A nanobody against a DUF1840 domain-containing protein, one design at a time

Our target today is the DUF1840 domain-containing protein from Gammaproteobacteria, and our binder is a nanobody.

Target sequence: MVTFKTNSHRNIDMFTGDAHAMLKLMGLSTTVPSALRAEDVPAALERLQQAIENIQTPPQTMEPDEAEEEGDEADKPIALKTRAEPLIGLLATAARANEHVIWE
Starting nanobody sequence: QVQLVESGGGLVQPGGSLRLSCAASGFTISNLNVNWYRQVPGQGLEWVTSIRPNGEVKYADSVKGRFTVSRDNPKSTVSLQMNSLKPEDTGVYYCMAWGDSENTEFHWGQGTQVTVSS

Folding the sequences together gives this model.
């Protein structure tokens, strides 16, 4: 379990696998614990949002390659967006408030 | 005014030592956890060490055996002794104080630069 925290938002708890996936999508290390400076939060948020949007775009091919490779429900693109929404809310709040974010 | 201030950074050769200090002004840190982080350009902050109010300490694997964190509650300070420094220890070091309560507020310092280079 990884917990994301900032001053102006409630804590967001995630399973470690989900947290690592979100960190990778933001272009960050999966090392836990870690932190993100207030000035870096907007760029990390943008990277996460862009990555989620790209995953939701259906593949252009007729073959369901990504769906087969991601075979379980936890890795489906729709499930990933739903799991990301609480963290997106925390990051958006921190960006607006110019606050650091930590996770442990 | 409430503030947390780091000091003791500087330029040192590989194998050298530095002692960082984190001083609280306008509040006490005796019942707060204190974390040290460091930043390498282009990345998020890397956790270095934590010290709890009860004196329990934890270290990142990369610094174990070389760094020692301690607290001096009467002076509202926490110190980070850094020995056997390596170039990869270079970065801006931040201290952060926080409590275990649901309503904790995070107090961040402004950072002190540590540069390990020949």
């Amino acid at each position: 379990m990884v917990t994301f925290k900032t001053n102006s938002h409630r804590n967001i708890d995630m399973f470690t696998g989900d947290a690592h996936a979100m960190l990778k999508l933001m272009g960050l290390s999966t090392t836990v614990p870690s932190a993100l400076r207030a000035e870096d939060v907007p760029a990390a948020l943008e990277r996460l949002q862009q990555a989620i949007e790209n995953i939701q775009t259906p593949p252009q091919t007729m073959e369901p390659d990504e769906a087969e490779e991601e075979g379980d429900e936890a890795d489906k693109p729709i499930a990933l967006k739903t799991r990301a929404e609480p963290l997106i809310g925390l990051l958006a709040t921190a960006a607006r408030a110019n606050e650091h974010v930590i996770w442990e | 005014q409430v503030q947390l201030v780091e000091s003791g950074g500087g330029l040192v050769q590989p194998g050298g030592s530095l002692r960082l200090s984190c001083a609280a002004s306008g509040f006490t840190i005796s019942n707060l956890n204190v974390n040290w982080y460091r930043q390498v350009p282009g990345q998020g902050l890397e956790w270095v060490t934590s010290i709890r109010p009860n004196g329990e300490v934890k270290y990142a694997d990369s610094v174990k055996g070389r760094f020692t964190v301690s607290r001096d509650n009467p002076k509202s300070t926490v110190s980070l002794q850094m020995n056997s420094l390596k170039p990869e220890d270079t970065g801006v070091y931040y201290c952060m104080a926080w409590g275990d309560s649901e309503n904790t507020e995070f107090h961040w310092g402004q950072g002190t630069q540590v540069t390990v280079s020949s």

Every structure and every effect on binding in this talk comes from a prediction model; none of it is a laboratory measurement.

Let's begin in the nanobody's third hypervariable loop, CDR3, with two substitutions made together: p.Glu105Asp and p.Phe106Tyr. Residue numbers simply count along the chain shown. In the starting design, Glu105 only grazes the target's Asn7. Its neighbour Phe106 does much more: it lies against the target's Lys5, Thr6, Asn7 and Ile102, and its backbone hydrogen-bonds to Asn7. With both changes in place, the design ranks worse, and the starting design stays as the current lead. The model no longer settles on a trustworthy placement, so there are no new contacts to read. One possibility is that tyrosine's added hydroxyl sits poorly in a spot filled by a purely hydrophobic ring, but the two changes can't be separated here.

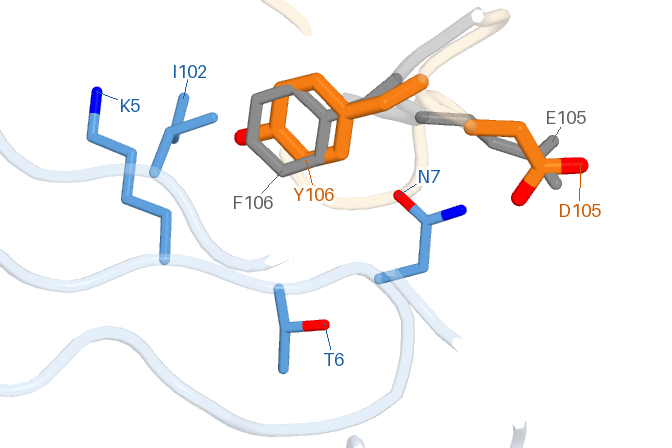
Close-up of p.Glu105Asp and p.Phe106Tyr near target residues Lys5, Thr6, Asn7 and Ile102, with the old side chains gray, the new ones orange and the target's residues blue. Only one of the repeated predictions is pictured each time, with dashes for its possible hydrogen bonds; the text goes by what most predictions agree on, which may be fewer bonds.

The second design changes position 106 alone: p.Phe106Val. The residue being replaced is the same phenylalanine, with its four target neighbours and its backbone hydrogen bond. Computed binding goes down sharply, and the lead is unchanged. Again the model offers no placement it trusts. Valine is still hydrophobic, so greasiness alone does not seem to be enough; its much smaller side chain probably covers too little of the target.

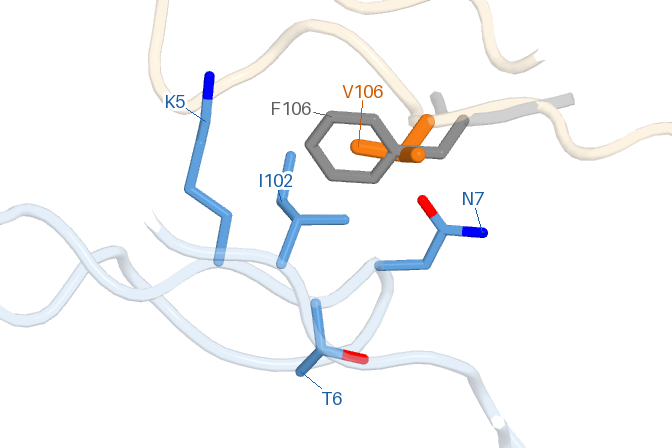
Close-up of p.Phe106Val near target residues Lys5, Thr6, Asn7 and Ile102.

Next, at the same position and again on the starting design, comes p.Phe106Pro. What is at stake is once more the packing on Lys5, Thr6, Asn7 and Ile102, plus the backbone bond to Asn7. This substitution is predicted to be strongly deleterious, and the lead stays put. No reliable pose emerges. Proline is compact, and its backbone nitrogen carries no hydrogen, so both the packing and the backbone's bonding options are likely to suffer.

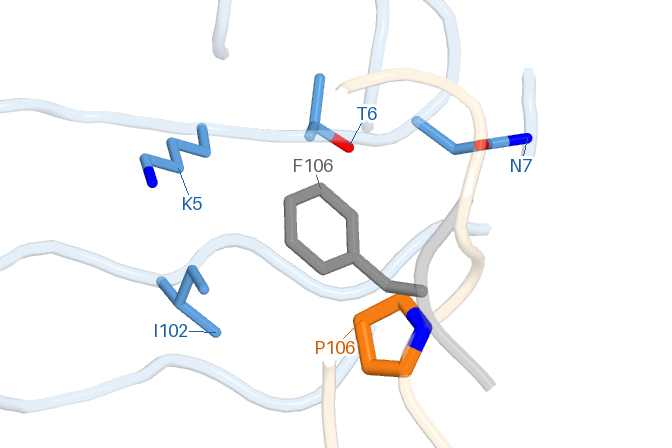
Close-up of p.Phe106Pro near target residues Lys5, Thr6, Asn7 and Ile102.

Now a pair from two different loops: p.Asn54Ser in CDR2 and p.Trp98Glu in CDR3. Asn54 has no lasting contact with the target. Trp98 sits at the edge, lightly touching the target's Lys5 and Glu104. The double substitution makes a poorer predicted binder, so the starting design remains the lead. The model can't place this version with confidence. A negative side chain at 98 could be repelled by Glu104, although Lys5 is also nearby, and the change at 54 is not isolated.

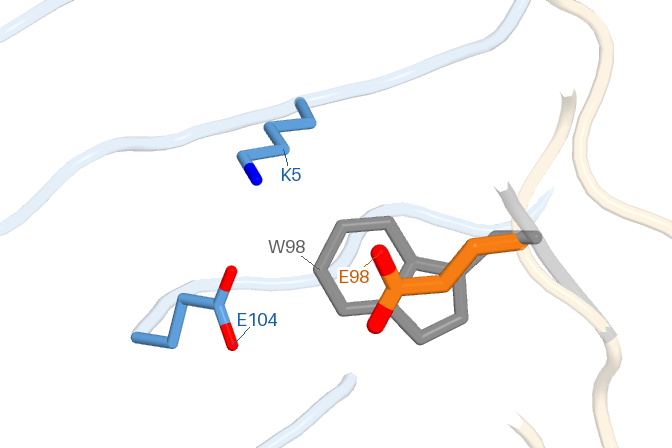
Close-up of p.Trp98Glu laid onto the earlier design's pose, with target residues Lys5 and Glu104.

The fifth design combines p.Trp98Leu with p.Phe106Tyr. Trp98 has only its light touches on Lys5 and Glu104, while Phe106 has its broad packing and its backbone bond to Asn7. Together, the two changes send the design far down the ranking, and nothing is carried forward. The pose is lost here too. Leucine gives Glu104 neither charge nor a hydrogen-bonding group, which may matter, but tyrosine at 106 could equally share the blame.

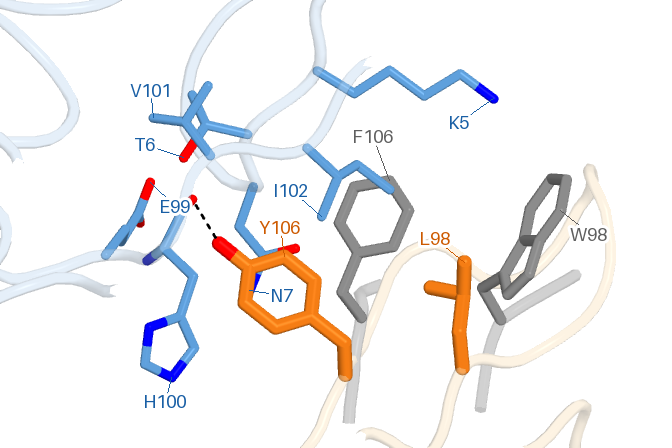
Close-up of p.Trp98Leu and p.Phe106Tyr, with target residues including Lys5, Asn7, His100 and Ile102.

We move to the start of CDR3 with p.Met96Phe. Met96 rests on the target's Ile102, one hydrophobic side chain against another. Would an aromatic ring do the same job? Computed binding drops a long way, and the lead does not change. The model finds no dependable arrangement. Since phenylalanine is hydrophobic as well, the trouble may lie in its bulkier, more rigid shape.

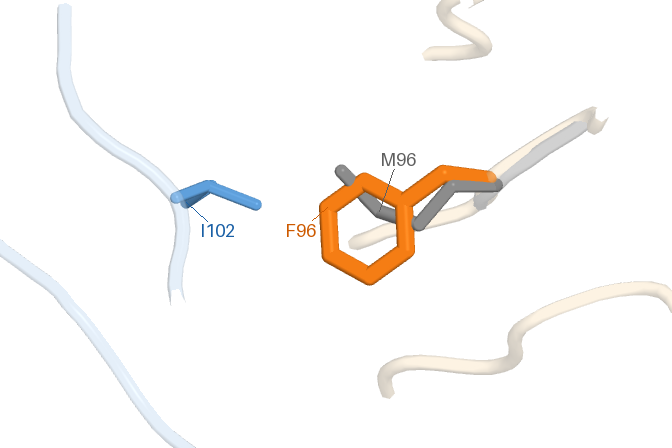
Close-up of p.Met96Phe laid onto the earlier design's pose, with target residue Ile102.

Back to position 98, this time alone: p.Trp98Arg. The tryptophan, remember, barely reaches Lys5 and Glu104. With arginine there, the design ranks far better and becomes the current lead, so Arg98 is carried forward. The new side chain forms a salt bridge with the target's Glu104. It also sits close to Lys5, which has the same positive charge, and that should cost something. The likely reading is that the attraction to Glu104 outweighs the repulsion.

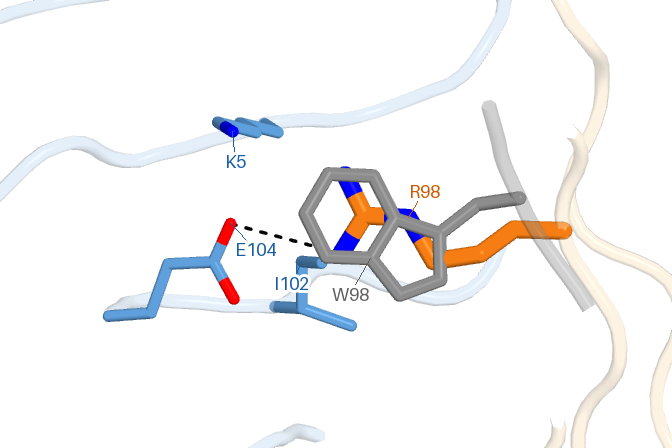
Close-up of p.Trp98Arg with target residues Lys5, Ile102 and Glu104.

On this new lead we try p.Arg98Tyr together with p.Phe106Met. Arg98 holds the salt bridge to Glu104, and Phe106 now packs on Lys5, Thr6 and Ile102 while keeping its backbone bond to Asn7. The pair is predicted to be neutral, and the lead stays as it is. Tyr98 hydrogen-bonds to Glu104. Met106 packs on Lys5, Thr6, Asn7 and Ile102 and keeps the backbone bond. Elsewhere, the binder's Glu102 gains packing on the target's Asn11 and a hydrogen bond to its backbone. These contacts may make up for the lost salt bridge, though we can't weigh them one by one.

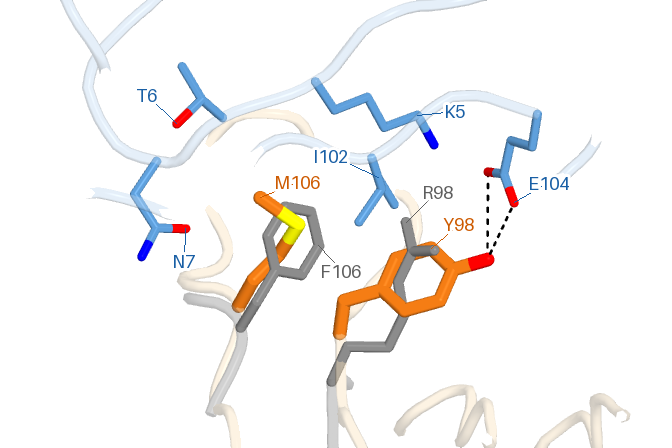
Close-up of p.Arg98Tyr and p.Phe106Met with target residues Lys5, Thr6, Asn7, Ile102 and Glu104.

The same two positions change again: p.Arg98Phe and p.Phe106Gly. The salt bridge to Glu104 and the packing of Phe106 are both in play. This design ranks far worse, and the lead holds. The confident pose disappears. Phenylalanine can't replace arginine's charge, and glycine has no side chain to pack, so either loss could contribute.

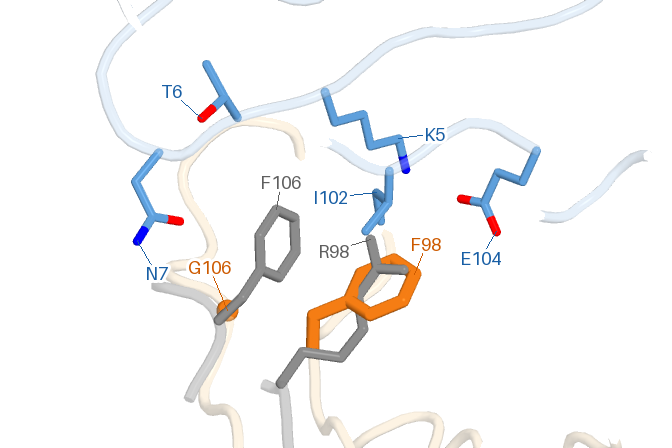
Close-up of p.Arg98Phe and p.Phe106Gly with target residues Lys5, Thr6, Asn7, Ile102 and Glu104.

Now a single change beside the hydrophobic anchor: p.Glu105Pro. In the current lead, Glu105 packs on the target's Asn7. Replacing it leaves the computed ranking about where it was, so the lead is kept. Pro105 only brushes Asn7, and neighbouring Phe106 gives up its packing on Thr6. Evidently the model sets little store by these particular contacts.

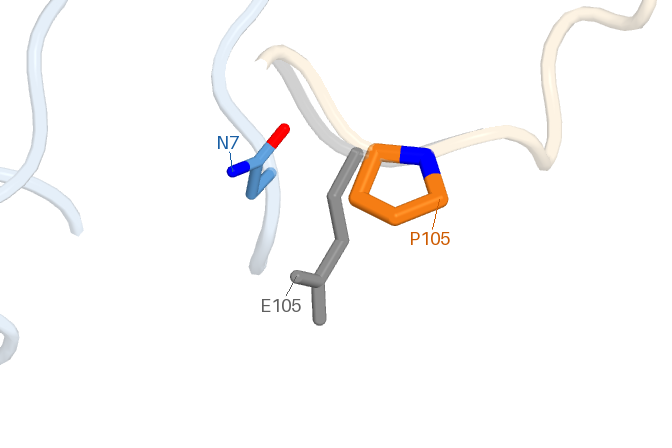
Close-up of p.Glu105Pro with target residue Asn7.

The proline returns with a partner: p.Arg98Leu and p.Glu105Pro. Arg98 has the salt bridge to Glu104, and Glu105 has its packing on Asn7. Computed binding goes down, and the lead survives. Leu98 makes only slight contact with Ile102, and Pro105 again just touches Asn7. Because the proline alone is about neutral on this same lead, the loss points towards position 98, where leucine can't form a salt bridge.

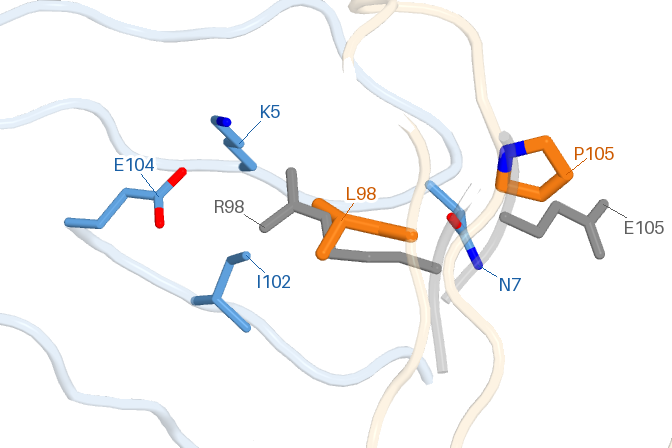
Close-up of p.Arg98Leu and p.Glu105Pro with target residues Lys5, Asn7, Ile102 and Glu104.

Next come p.Arg98Gly and p.Phe106Tyr. We are again exchanging the partner of Glu104 and the ring that packs on Lys5, Thr6 and Ile102. The result is a much poorer predicted binder, and the lead is unchanged. Tyr106 still packs on Lys5, Asn7 and Ile102 and keeps the backbone bond to Asn7, while Gly98 has no steady contact. Losing the charged side chain at 98 is a likely part of the damage, though the tyrosine's share remains unknown.

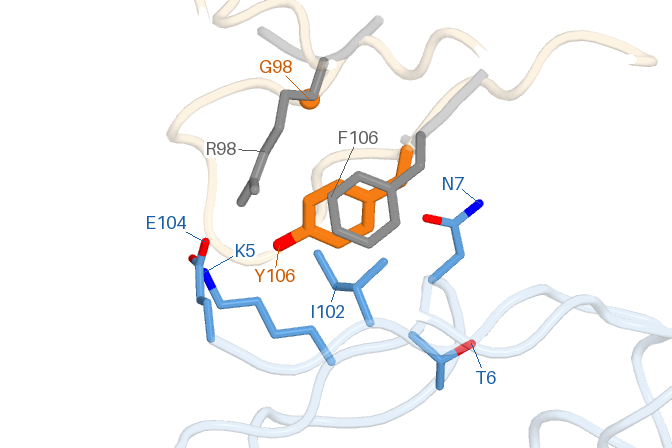
Close-up of p.Arg98Gly and p.Phe106Tyr with target residues Lys5, Thr6, Asn7, Ile102 and Glu104.

Two adjacent residues follow: p.Thr104Val and p.Glu105Tyr. Thr104 has no steady contact with the target, and Glu105 packs on Asn7. This version ranks worse, so neither change is kept. Val104 now grazes Asn7, and Tyr105 packs on it. Nothing obvious is lost at these positions, so the contacts don't explain the drop.

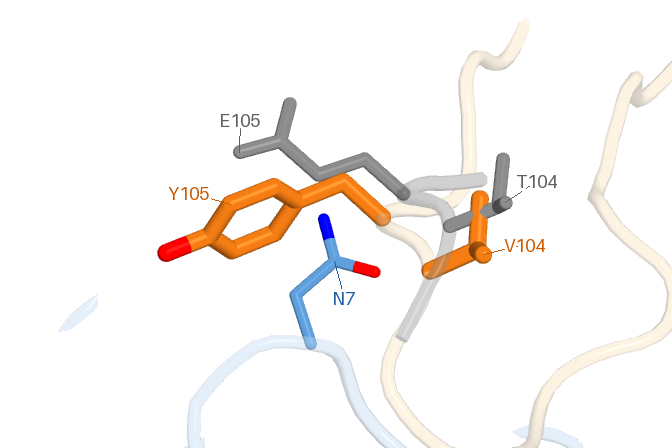
Close-up of p.Thr104Val and p.Glu105Tyr with target residue Asn7.

Position 106 comes up alone once more, with p.Phe106Thr. The phenylalanine has its packing on Lys5, Thr6 and Ile102 and its backbone bond to Asn7. The substitution is predicted to be badly deleterious, and the lead remains. Thr106 barely meets Asn7; the earlier packing and the backbone bond are gone. A small, partly polar side chain is probably a poor stand-in for a large hydrophobic one.

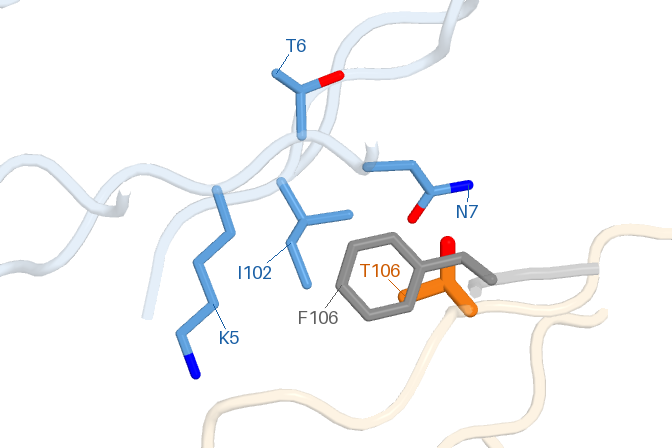
Close-up of p.Phe106Thr with target residues Lys5, Thr6, Asn7 and Ile102.

What about position 104 alone, with p.Thr104Ile? Thr104 still has no steady partner on the target. The design ranks worse than the current lead, which stays in place. Ile104 gains a faint touch on Asn7, and that evidently doesn't help. The contacts give no clear reason for the loss.

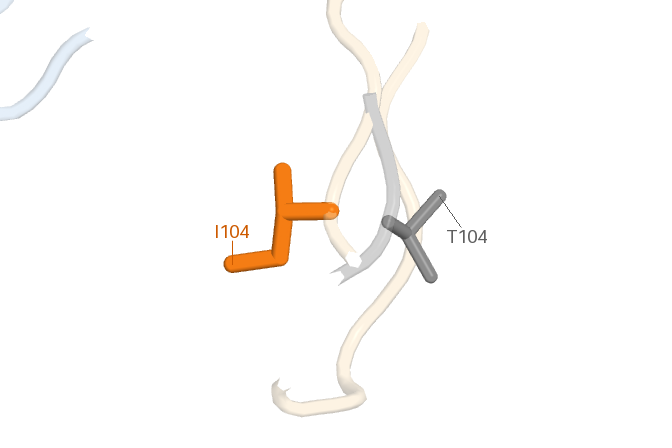
Close-up of p.Thr104Ile, where no target residue is close enough to be drawn.

The next pair is p.Gly99Glu with p.Glu105Pro. Gly99 has no steady contact, while Glu105 packs on Asn7. Computed binding goes up, and this design takes over as the lead, carrying both Glu99 and Pro105 forward alongside Arg98. Glu99 still touches nothing steadily, Pro105 only skims Asn7, and Phe106 loses its packing on Thr6. The proline alone is about neutral, so the gain seems to need Glu99, by itself or in combination. The contacts don't show how.

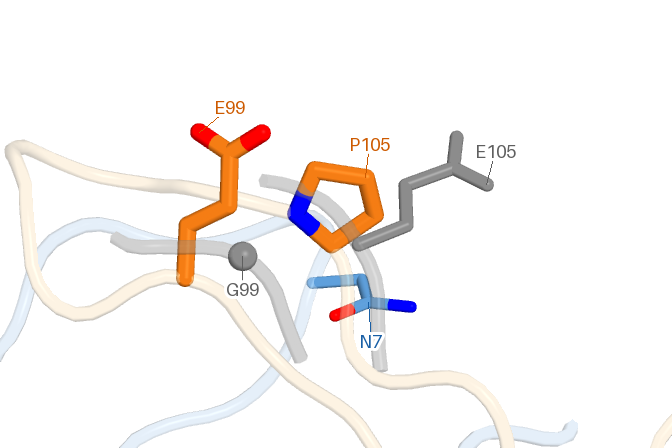
Close-up of p.Gly99Glu and p.Glu105Pro with target residue Asn7.

On that lead, we combine p.Glu102Asp with p.Phe106Met. Glu102 has no steady target contact; Phe106 packs on Lys5 and Ile102 and keeps its backbone bond to Asn7. The pair is predicted to be beneficial, and the lead now also carries Asp102 and Met106. Asp102 remains without a steady contact. Met106 packs on Lys5, Thr6, Asn7 and Ile102, with the backbone bond intact. Methionine's long, flexible, hydrophobic side chain may suit this surface, but the two changes are not tested separately.

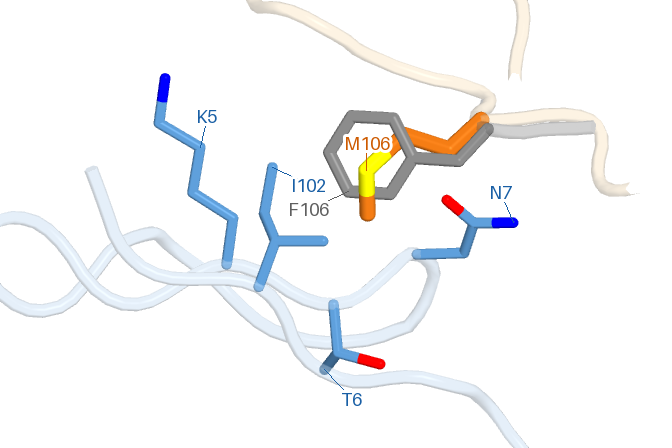
Close-up of p.Phe106Met with target residues Lys5, Thr6, Asn7 and Ile102.

Now p.Asn103Pro and p.Met106Leu. Asn103 packs on Lys5, and Met106 has the broad contacts we have just described. Computed binding falls a long way, and the lead stands. No convincing pose remains. Proline's rigidity may disturb the loop, but leucine at 106 changes at the same time, so the cause stays open.

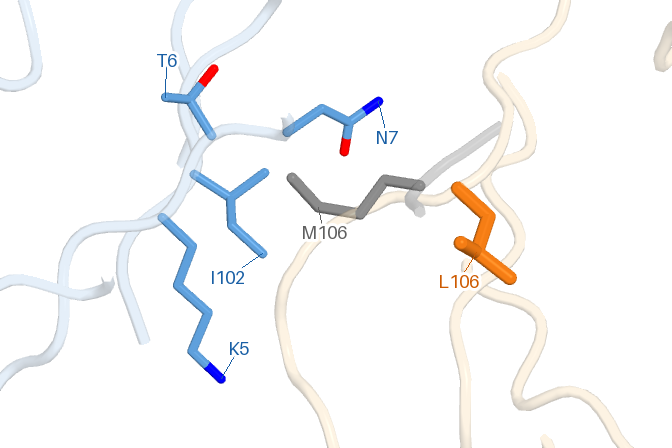
Close-up of p.Met106Leu laid onto the earlier design's pose, with target residues Lys5, Thr6, Asn7 and Ile102.

Then p.Asn103Gln by itself, again replacing the asparagine that packs on Lys5. It ranks about level with the lead, which is therefore retained. Gln103 turns up lightly against Asn11 instead. Met106 loses its packing on Asn7, while the binder's Gln39 gains a hydrogen bond to the target's Arg37. These gains and losses may roughly cancel.

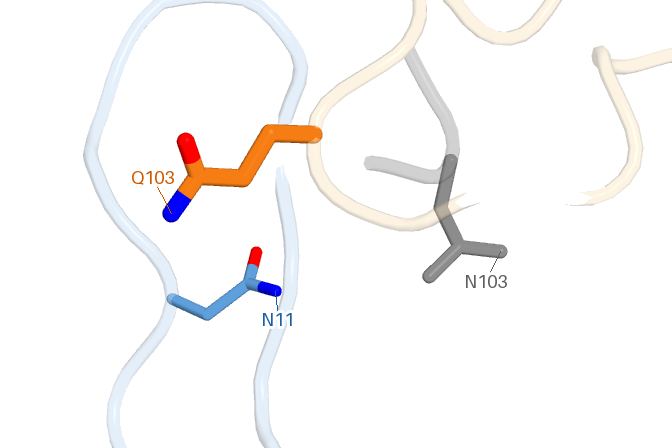
Close-up of p.Asn103Gln with target residue Asn11, the old binder laid onto the new pose.

That closes the series. The best design overall carries Arg98, Glu99, Asp102, Pro105 and Met106, and it ranks far better than the starting design.

Best design sequence: QVQLVESGGGLVQPGGSLRLSCAASGFTISNLNVNWYRQVPGQGLEWVTSIRPNGEVKYADSVKGRFTVSRDNPKSTVSLQMNSLKPEDTGVYYCMAREDSDNTPMHWGQGTQVTVSS

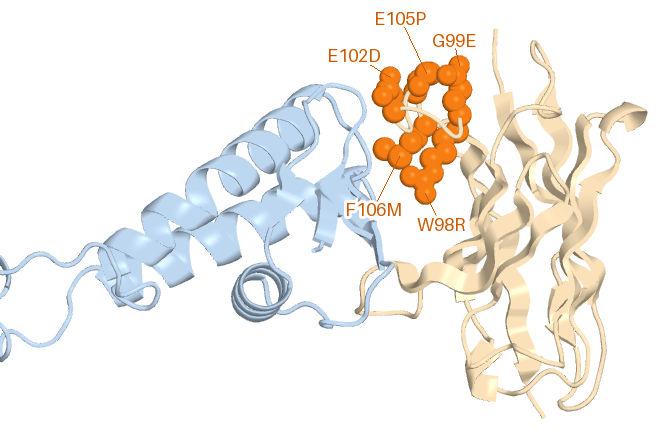
The whole final complex, with the target pale blue, the binder pale orange and the side chains that differ from the start shown as orange spheres.

So what does this target want from a binder, as far as the predictions go? At 98, they favor a positively charged arginine that reaches Glu104, even with Lys5 close by. Tyrosine can hydrogen-bond there, and it holds level when paired with Met106. The designs with leucine, phenylalanine, glycine or glutamate at 98 all rank worse than their leads, though each carries a second change.

At 106, the predictions favor a large hydrophobic side chain, phenylalanine or methionine, lying over Lys5 and Ile102 while the backbone bonds to Asn7. Valine, proline and threonine each fail there on their own. Tyrosine does poorly in every pairing tried, and leucine is tested only beside a proline at 103, so both keep some doubt. At 96, methionine against Ile102 is favored over phenylalanine.

Around these anchors, proline is tolerated at 105, and asparagine or glutamine at 103. Isoleucine at 104 is best avoided. Glutamate at 99 looks helpful alongside Pro105, for reasons the contacts don't reveal.

The framework carries the rest of the modelled interface: Tyr37 on Ser34 and Ala35, Leu45 pairing through its backbone with that same strand, Trp47 on Pro33, Tyr94 on Arg37, and Trp108 on His100 and Ile102. Gln39 adds a polar contact with Asp40. None of these is varied here, so the cautious course is to keep the aromatic and hydrophobic side chains where they are and look to CDR3 for changes.